Designing a minibinder against a Chromatiaceae protein-tyrosine-phosphatase

How can a helical binder grip a surface made largely of loops, where hydrophobic side chains lie among acidic groups and exposed backbone? Covering nonpolar surface is generally favorable, but a polar group stripped of water needs a new partner. That is the problem at this site on a protein-tyrosine-phosphatase from Chromatiaceae.

Target sequence: MFDKILILCTANICRSPLAEVAMRKALKDSDRHAQTRSAGINALVGHPADPDAQTIASRHGMDLSDHRAVQVDRDLLHWANLILVMEDAHRAELRSRDPDSSGKVLLLGHWVQSQIPDPYLQGLDMFEQTMTLIQRSVACWIERI

Starting binder: VRAYLRSRRYRRLMRRQRRARRRGRLLLAQGTLILIGHDLREALERAPGERAVYERAKAYIRRLLAEVKAEMQ

Predicted starting complex, target first:
């Protein structure tokens, strides 16, 4: 049973905050009791979500205004029983930093056979495309967990 | 924005991301470039009349991020 889900991107200001709130909403809508957290592999610790990420979340009925970036560490990796990352580079970095966690690290986009591209500084249209891909990916994960 | 681009902080972060790229630490380079982008936005808030300077600096950071991304593939 996957009840402790950790979602990672590089900085924890764009993709992983969006994925965290999307997963949390999807779990609630499915009457599931799982905890969802997000962090960054090289986080902008303490920074809020990117303004464009906040705008896109709001358009989709979600709120990132209280988000503050968190640096991933071994305690957080060991807390999770499922770790979802955006890109193959993230998976490779985690295998190097904490090999013990590598078996539970999967791409968020695994079931749609895609990585989740970084929309940072590419404008609201790119953030929307990224959010759509995140929501599709989350929907697939809900069916499998 | 102009003050930030002349700052010791900007120069240090730029050096850090270049060093990380040369050493193949591409996620570190990416994270450092994202931090610079965040600093630029804050600098614009303090100097809103400097939008043109901000846009040029933002475009440069965007270009560097694209280069780092291409190196990851």
């Amino acid at each position: 049973m996957f009840d402790k889900i950790l979602i990672l991107c590089t900085a924890n200001i764009c993709r992983s905050p969006l994925a965290e709130v999307a997963m949390r909403k999807a779990l609630k809508d499915s009457d599931r009791h799982a905890q969802t957290r997000s962090a960054g592999i090289n986080a902008l610790v303490g920074h809020p979500a990117d303004p464009d990420a906040q705008t896109i979340a709001s358009r989709h009925g979600m709120d990132l205004s209280d988000h503050r970036a968190v640096q991933v560490d071994r305690d957080l990796l060991h807390w999770a029983n499922l770790i979802l990352v955006m890109e193959d580079a993230h998976r490779a970095e985690l295998r190097s930093r904490d090999p013990d966690s590598s078996g539970k690290v999967l791409l968020l986009g695994h079931w749609v056979q895609s990585q989740i591209p970084d929309p940072y500084l590419q404008g609201l249209d790119m953030f929307e495309q990224t959010m759509t891909l995140i929501q599709r990916s989350v929907a697939c994960w809900i069916e499998r967990i | 924005v102009r003050a930030y681009l002349r700052s010791r902080r900007y120069r240090r972060l730029m050096r850090r991301q270049r060093r990380a790229r040369r050493r193949g630490r591409l996620l570190l380079a990416q994270g450092t470039l994202i931090l610079i982008g965040h600093d630029l936005r804050e600098a614009l808030e303090r100097a809103p009349g400097e939008r043109a300077v901000y846009e040029r600096a933002k475009a440069y950071i965007r270009r560097l991020l694209a280069e780092v991304k291409a190196e990851m593939q």

The binder meets the target through its third and fourth helices. Each round makes a mutation in the incumbent, the best design so far. All structures and changes in binding here come from computation rather than measurement.

Round 1. With R62Y, predicted binding comes out far weaker than for the starting design. The binder's Arg62, in helix 4, rests against target Leu121 and hydrogen-bonds to its backbone. Tyrosine gives up both interactions to lie against target Gln122, and binder Ile34 loses contact with target Leu44. A rigid ring probably cannot reproduce arginine's flexible reach.

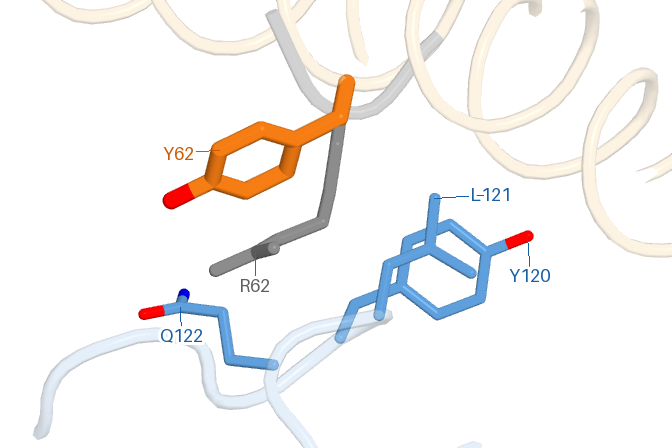
R62Y, with the old side chain gray, the new one orange, and target Tyr120, Leu121 and Gln122 blue. The close-ups each come from a single predicted structure, whose polar contacts are dashed; the description keeps to bonds found in a majority of the models.

Round 2. Following L35A, the binder is predicted to bind about as strongly as before. Its Leu35, in helix 3, leans on target Leu44, which alanine only grazes. This design seems able to spare the contact, but without a gain the incumbent keeps leucine.

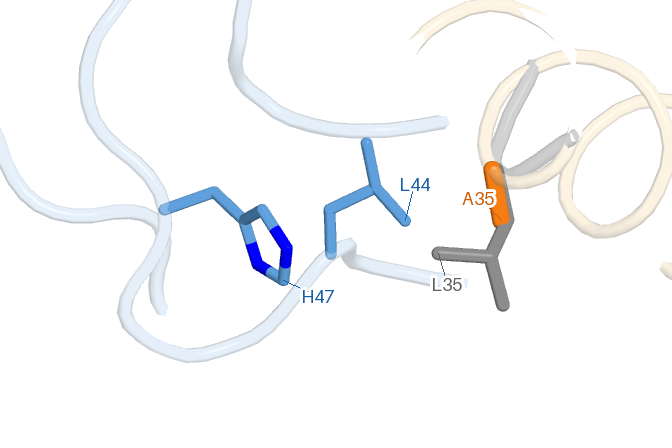
L35A beside target Leu44 and His47.

Round 3. For I34L, the model expects binding to fall sharply. The binder's Ile34, in helix 3, nestles among target Ala11, Leu44 and Tyr120, with a backbone hydrogen bond to the tyrosine. The leucine variant cannot be placed reliably, so its contacts are unknown. Because these side chains are isomers, the result suggests that branching matters here as well as hydrophobicity.

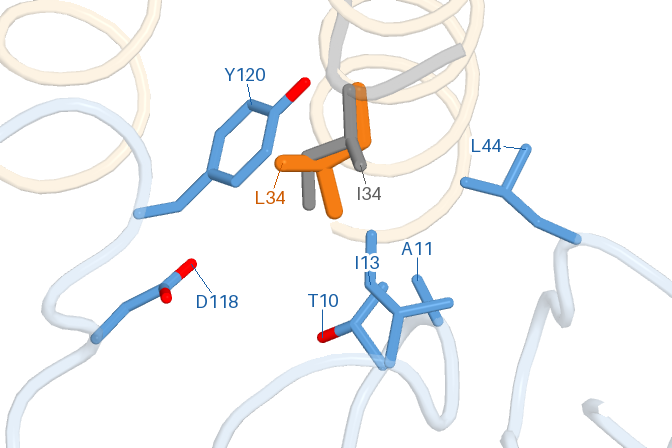
I34L among target Ala11, Ile13, Leu44 and Tyr120.

Round 4. The R62N variant shows greatly reduced predicted binding. Where the binder's arginine engages target Leu121, asparagine leaves no trustworthy arrangement to inspect. Its amide can donate hydrogen bonds but may be too short, which, together with the tyrosine result, points to a need for length and flexibility.

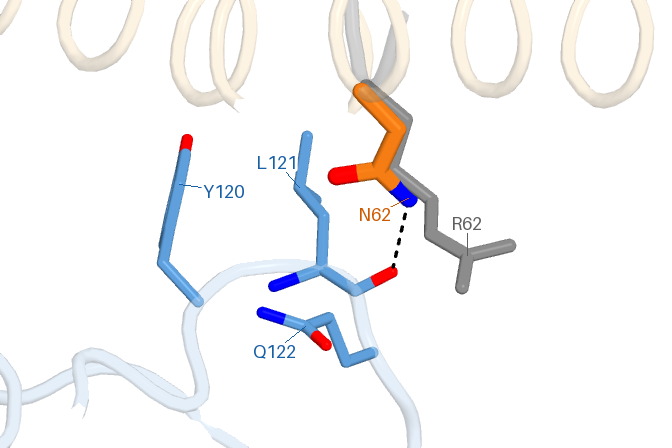
R62N near target Tyr120, Leu121 and Gln122.

Round 5. The prediction for G37P is a large setback. The binder's Gly37, in helix 3, just brushes target Tyr120, and with proline the model finds no convincing binding mode. Proline lacks the backbone NH used in helical hydrogen bonding, so it plausibly distorts a helix that carries much of the interface.

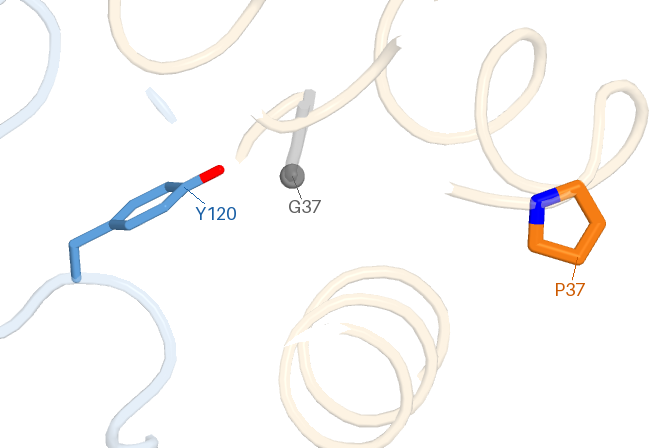
G37P laid onto the earlier design's pose, beside target Tyr120.

Round 6. With R41Q, computed binding comes out weaker than for the incumbent. The binder's Arg41, in helix 3, forms a salt bridge with target Asp50 and lies against target Pro51. Glutamine, shorter and neutral, loses the bridge and scarcely reaches the proline. Either loss could contribute.

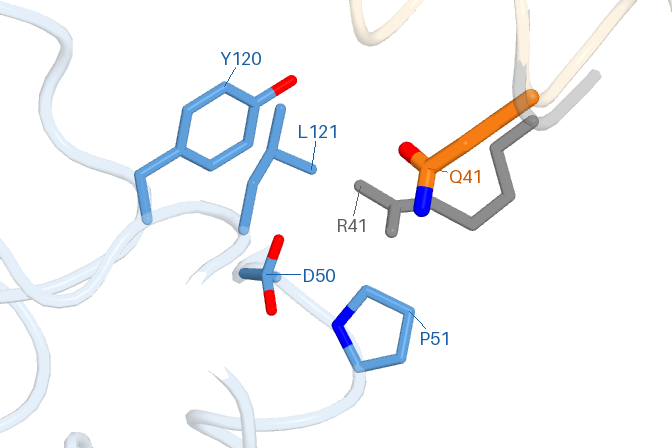
R41Q with target Asp50, Pro51, Tyr120 and Leu121.

Round 7. Following L28I, the binder is expected to bind much more weakly. Its Leu28, in helix 3, makes only glancing contact with target Asn42, yet the variant has no dependable position on the target. The contacts do not explain so large an effect.

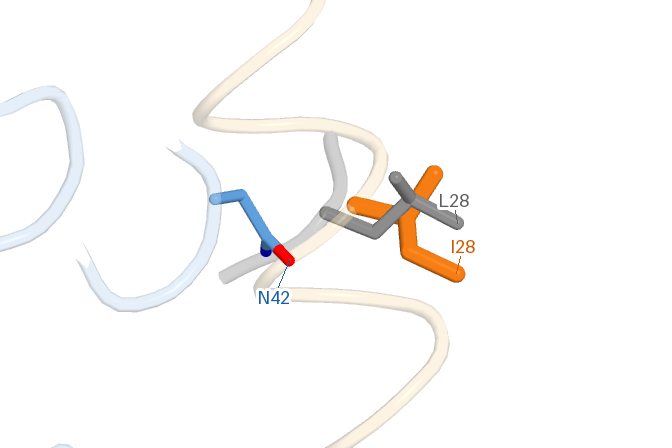
L28I next to target Asn42.

Round 8. For Q30T, the model expects a steep drop in binding. The binder's Gln30, in helix 3, both touches target Thr10 and hydrogen-bonds to it. Threonine stays in contact but loses the bond, probably because its hydroxyl sits too close to the helix. A new hydrogen bond from binder His38 to target His47 does not make up the difference.

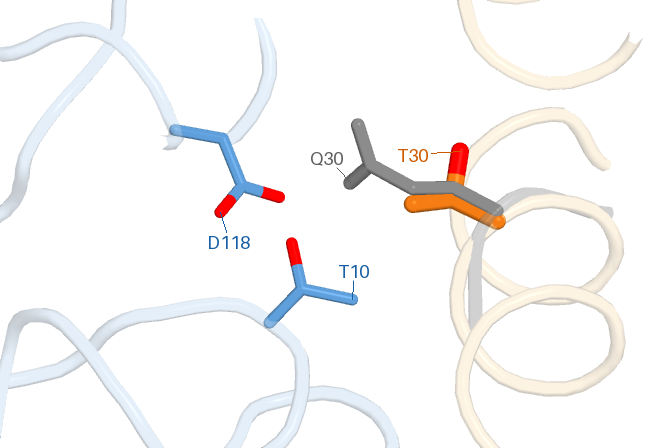
Q30T with target Thr10 and Asp118.

Round 9. The K69Q variant shows improved predicted binding and becomes the incumbent. The binder's Lys69, in helix 4, merely skims target Pro117, whereas glutamine hydrogen-bonds to target Glu87. Lysine might seem the natural partner for a carboxylate, but it makes no such pairing here. The gain likely comes from a neutral donor that is suitably placed.

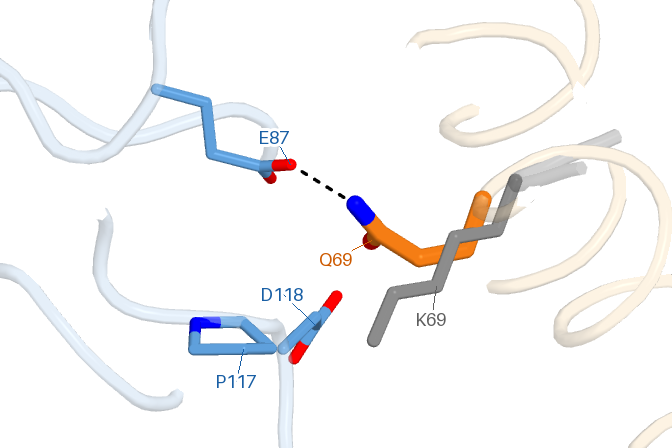
K69Q near target Glu87, Pro117 and Asp118.

Round 10. M72F amounts to a predicted setback. The binder's Met72, in helix 4, sits against target Ala89, and phenylalanine keeps that contact while also reaching target Glu87. Extra contact need not help: the ring may shield the carboxylate from water without offering a hydrogen bond.

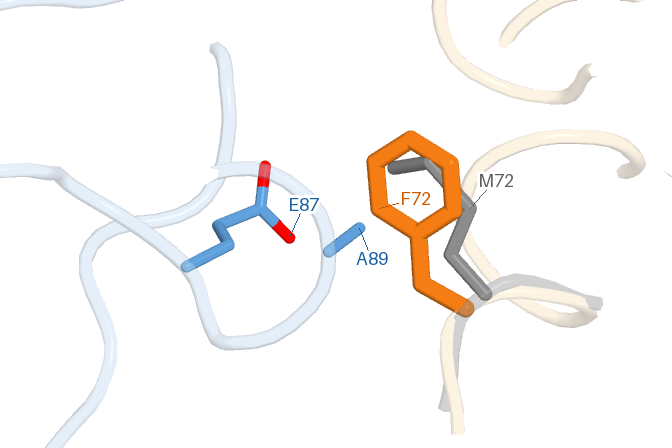
M72F beside target Glu87 and Ala89.

Round 11. With L27Q, modelled binding comes out far weaker than for the incumbent. The binder's Leu27, in helix 3, covers target Ala89, His90 and Glu93 and has a backbone hydrogen bond to target Asn42. With glutamine, the placement of the binder becomes uncertain. Despite its polar neighbors, this position appears to need a nonpolar side chain.

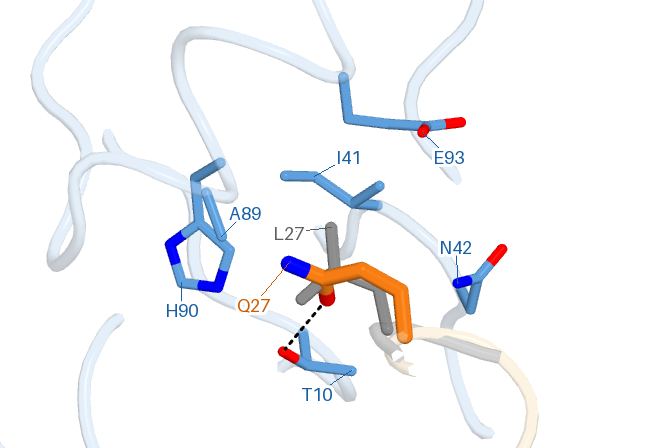
L27Q facing target Asn42, Ala89, His90 and Glu93.

Round 12. Following L27F, the binder is predicted to bind more strongly, and Phe27 joins Gln69 in the incumbent. The ring retains leucine's contacts with target Ala89, His90 and Glu93 and adds target Thr10 and Ile41, while binder Ile34 gains contact with target Ile13. Broader packing seems to outweigh the loss of the backbone hydrogen bond to target Asn42.

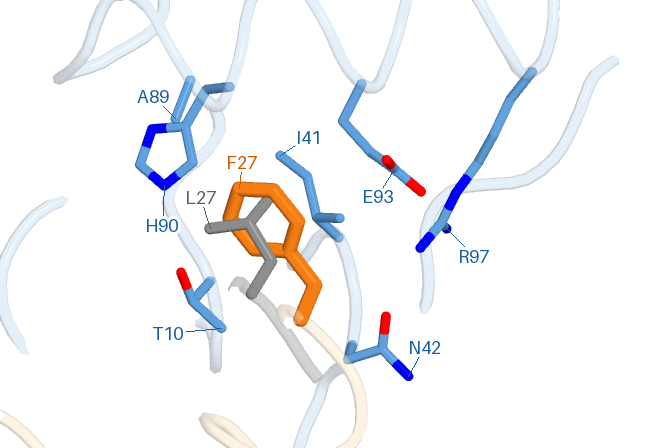
L27F among target Thr10, Ile41, Ala89, His90 and Glu93.

Round 13. For L35A, now made in the updated incumbent, the model expects binding to fall. Alanine again almost loses touch with target Leu44, and this time binder Ile34 also parts from target Ile13. The same mutation is neutral in round 2, so the intervening changes may have made the packing around binder position 35 more important. Tolerance depends on background.

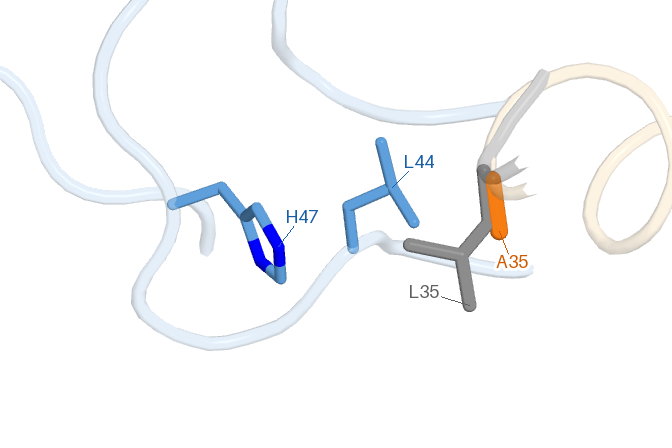
L35A with target Leu44 and His47.

Round 14. The I61K variant shows much poorer computed binding. The binder's Ile61, in helix 4, makes a hydrophobic contact with target Leu121, while the lysine variant yields no credible complex. Putting a charge against that leucine would plausibly carry a heavy desolvation cost.

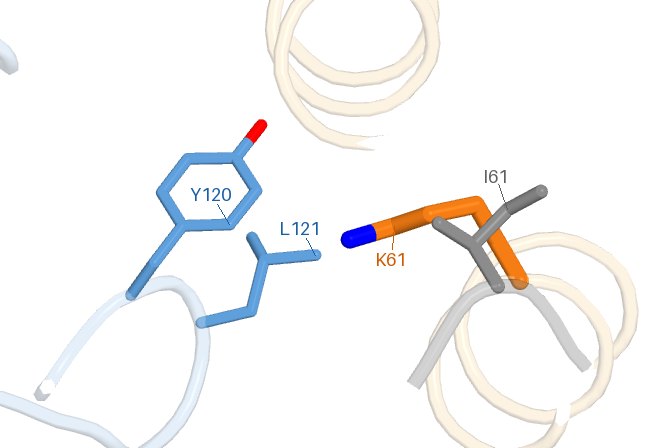
I61K near target Tyr120 and Leu121.

Round 15. The prediction for F27I is a roughly neutral change, so the binder keeps Phe27. Isoleucine reaches the same target residues as the ring, including Thr10 and Ile41, which leucine misses. Nonpolar coverage of this patch therefore seems to matter more than aromaticity. Elsewhere, binder His38 meets target Leu44, binder Ile34 leaves target Ile13, and binder Arg25 approaches the like charge of target Arg97, shifts that may offset one another.

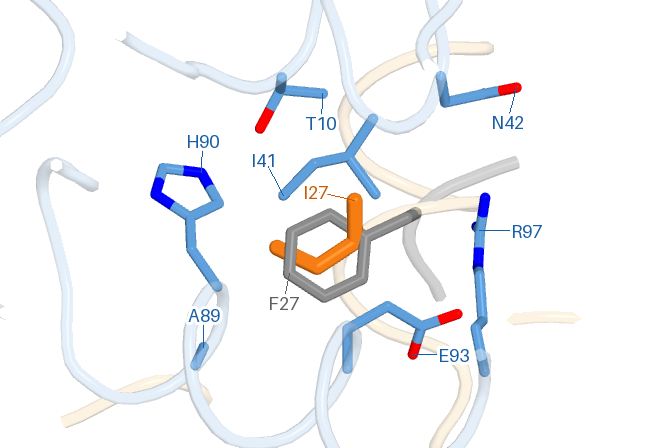
F27I with target Thr10, Ile41, Ala89, His90, Glu93 and Arg97.

Round 16. With L65V, predicted binding comes out far below the incumbent's. The binder's Leu65, in helix 4, presses against target Tyr120, but valine makes no lasting contact with the target. It is probably too short to reach the ring, and its lower helix propensity may add to the cost.

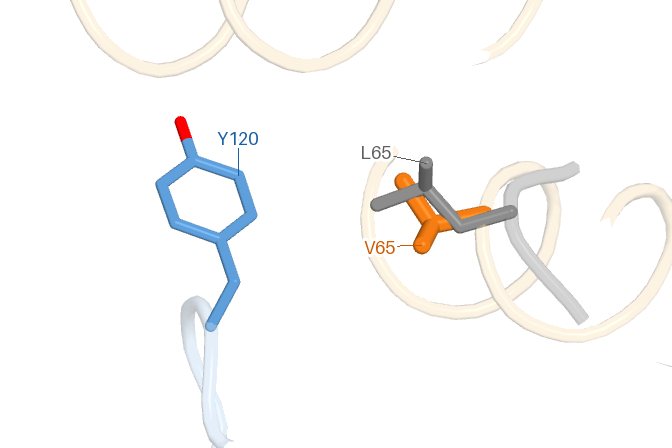
L65V beside target Tyr120.

Round 17. Following H38W, the binder is expected to bind more strongly, and the mutation is carried forward. Its His38, in helix 3, touches and hydrogen-bonds to target His47. Tryptophan gives up that bond but spreads across target Ile13, Leu44, His47, Pro48, Ala49, Asp50 and Pro51, keeping the backbone hydrogen bond to target Tyr120. The broad indole likely fills space that histidine leaves open, even though binder Ile34 no longer touches target Ile13.

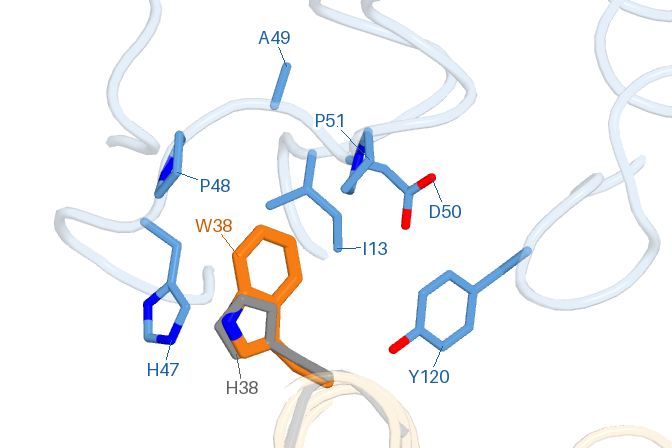
H38W among target Ile13, His47, Pro48, Ala49, Asp50, Pro51 and Tyr120.

Round 18. For Y54M, the model expects binding to decline. The binder's Tyr54, in helix 4, lightly brushes target Leu121, and methionine has no persistent target partner. Binder Ile61 regains contact with target Leu121, but binder Trp38 loses target Leu44. The tyrosine may help indirectly, by influencing how the helices sit.

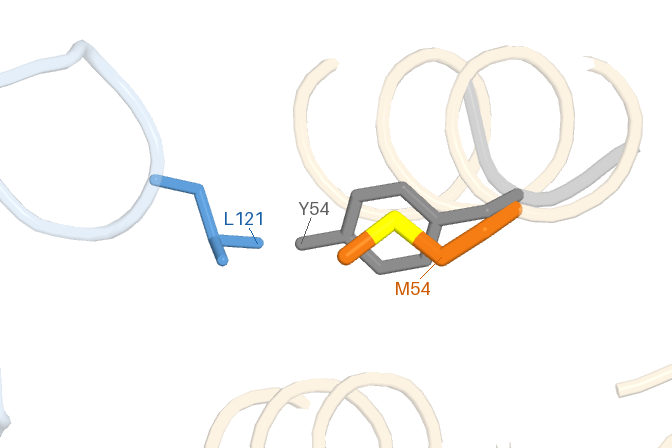
Y54M next to target Leu121.

Round 19. The L35E variant shows essentially unchanged predicted binding and is not adopted. Like the binder's leucine, glutamate lies against target Leu44, presumably using its methylene groups while the charge stays in water. Read alongside round 13, this suggests that in the later designs reach matters more here than overall hydrophobicity.

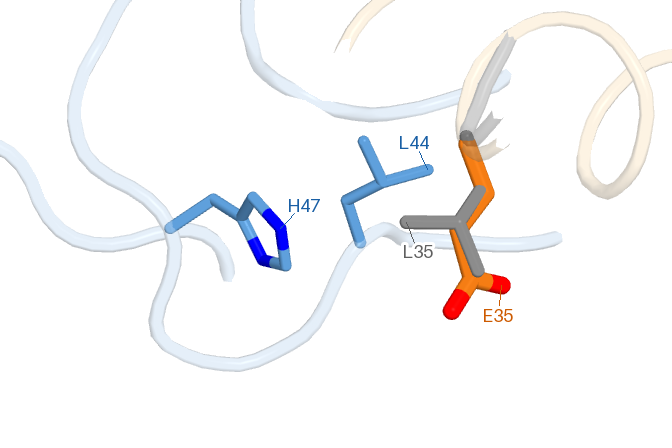
L35E near target Leu44 and His47.

The best design overall combines K69Q, L27F and H38W. It is predicted to bind far better than the starting design, and its interface is modelled with confidence.

Final binder: VRAYLRSRRYRRLMRRQRRARRRGRLFLAQGTLILIGWDLREALERAPGERAVYERAKAYIRRLLAEVQAEMQ

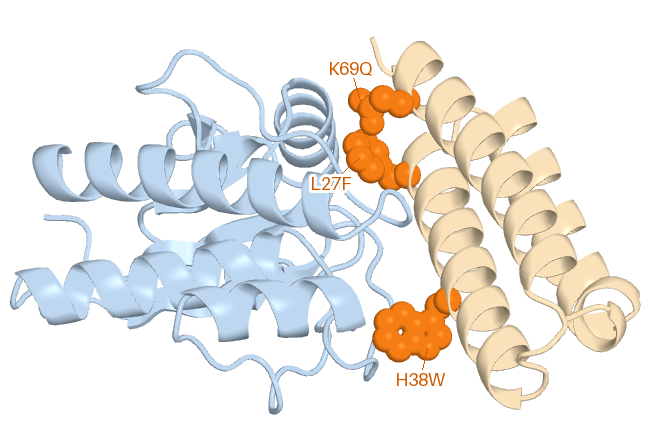
The final complex, with the target pale blue, the binder pale orange, and side chains that differ from the start as orange spheres.

What, then, does this target want? On binder helix 3, the predictions favor broad, well-shaped nonpolar contact: phenylalanine or isoleucine at position 27, isoleucine at 34, and tryptophan at 38 to cover the target stretch from His47 to Pro51. They also favor glutamine at binder position 30, hydrogen-bonded to target Thr10, and a side chain at binder position 35 long enough to meet target Leu44.

On binder helix 4, the predictions favor glutamine at 69 as a partner for target Glu87, and methionine at 72 against target Ala89. The binder's Arg41 and Arg62 outperform their tested replacements, although in the final model they retain only their packing against target Pro51 and Leu121, respectively. Its Leu28, Tyr54, Ile61 and Leu65 also appear worth keeping, though none is a main contact in that model.

The predictions disfavor proline at binder position 37, a polar side chain at 27, a positive charge at 61, an aromatic ring at 72, and shorter side chains at 30, 41, 62 and 65. Even exchanging leucine and isoleucine, at binder position 28 or 34, carries a large predicted cost.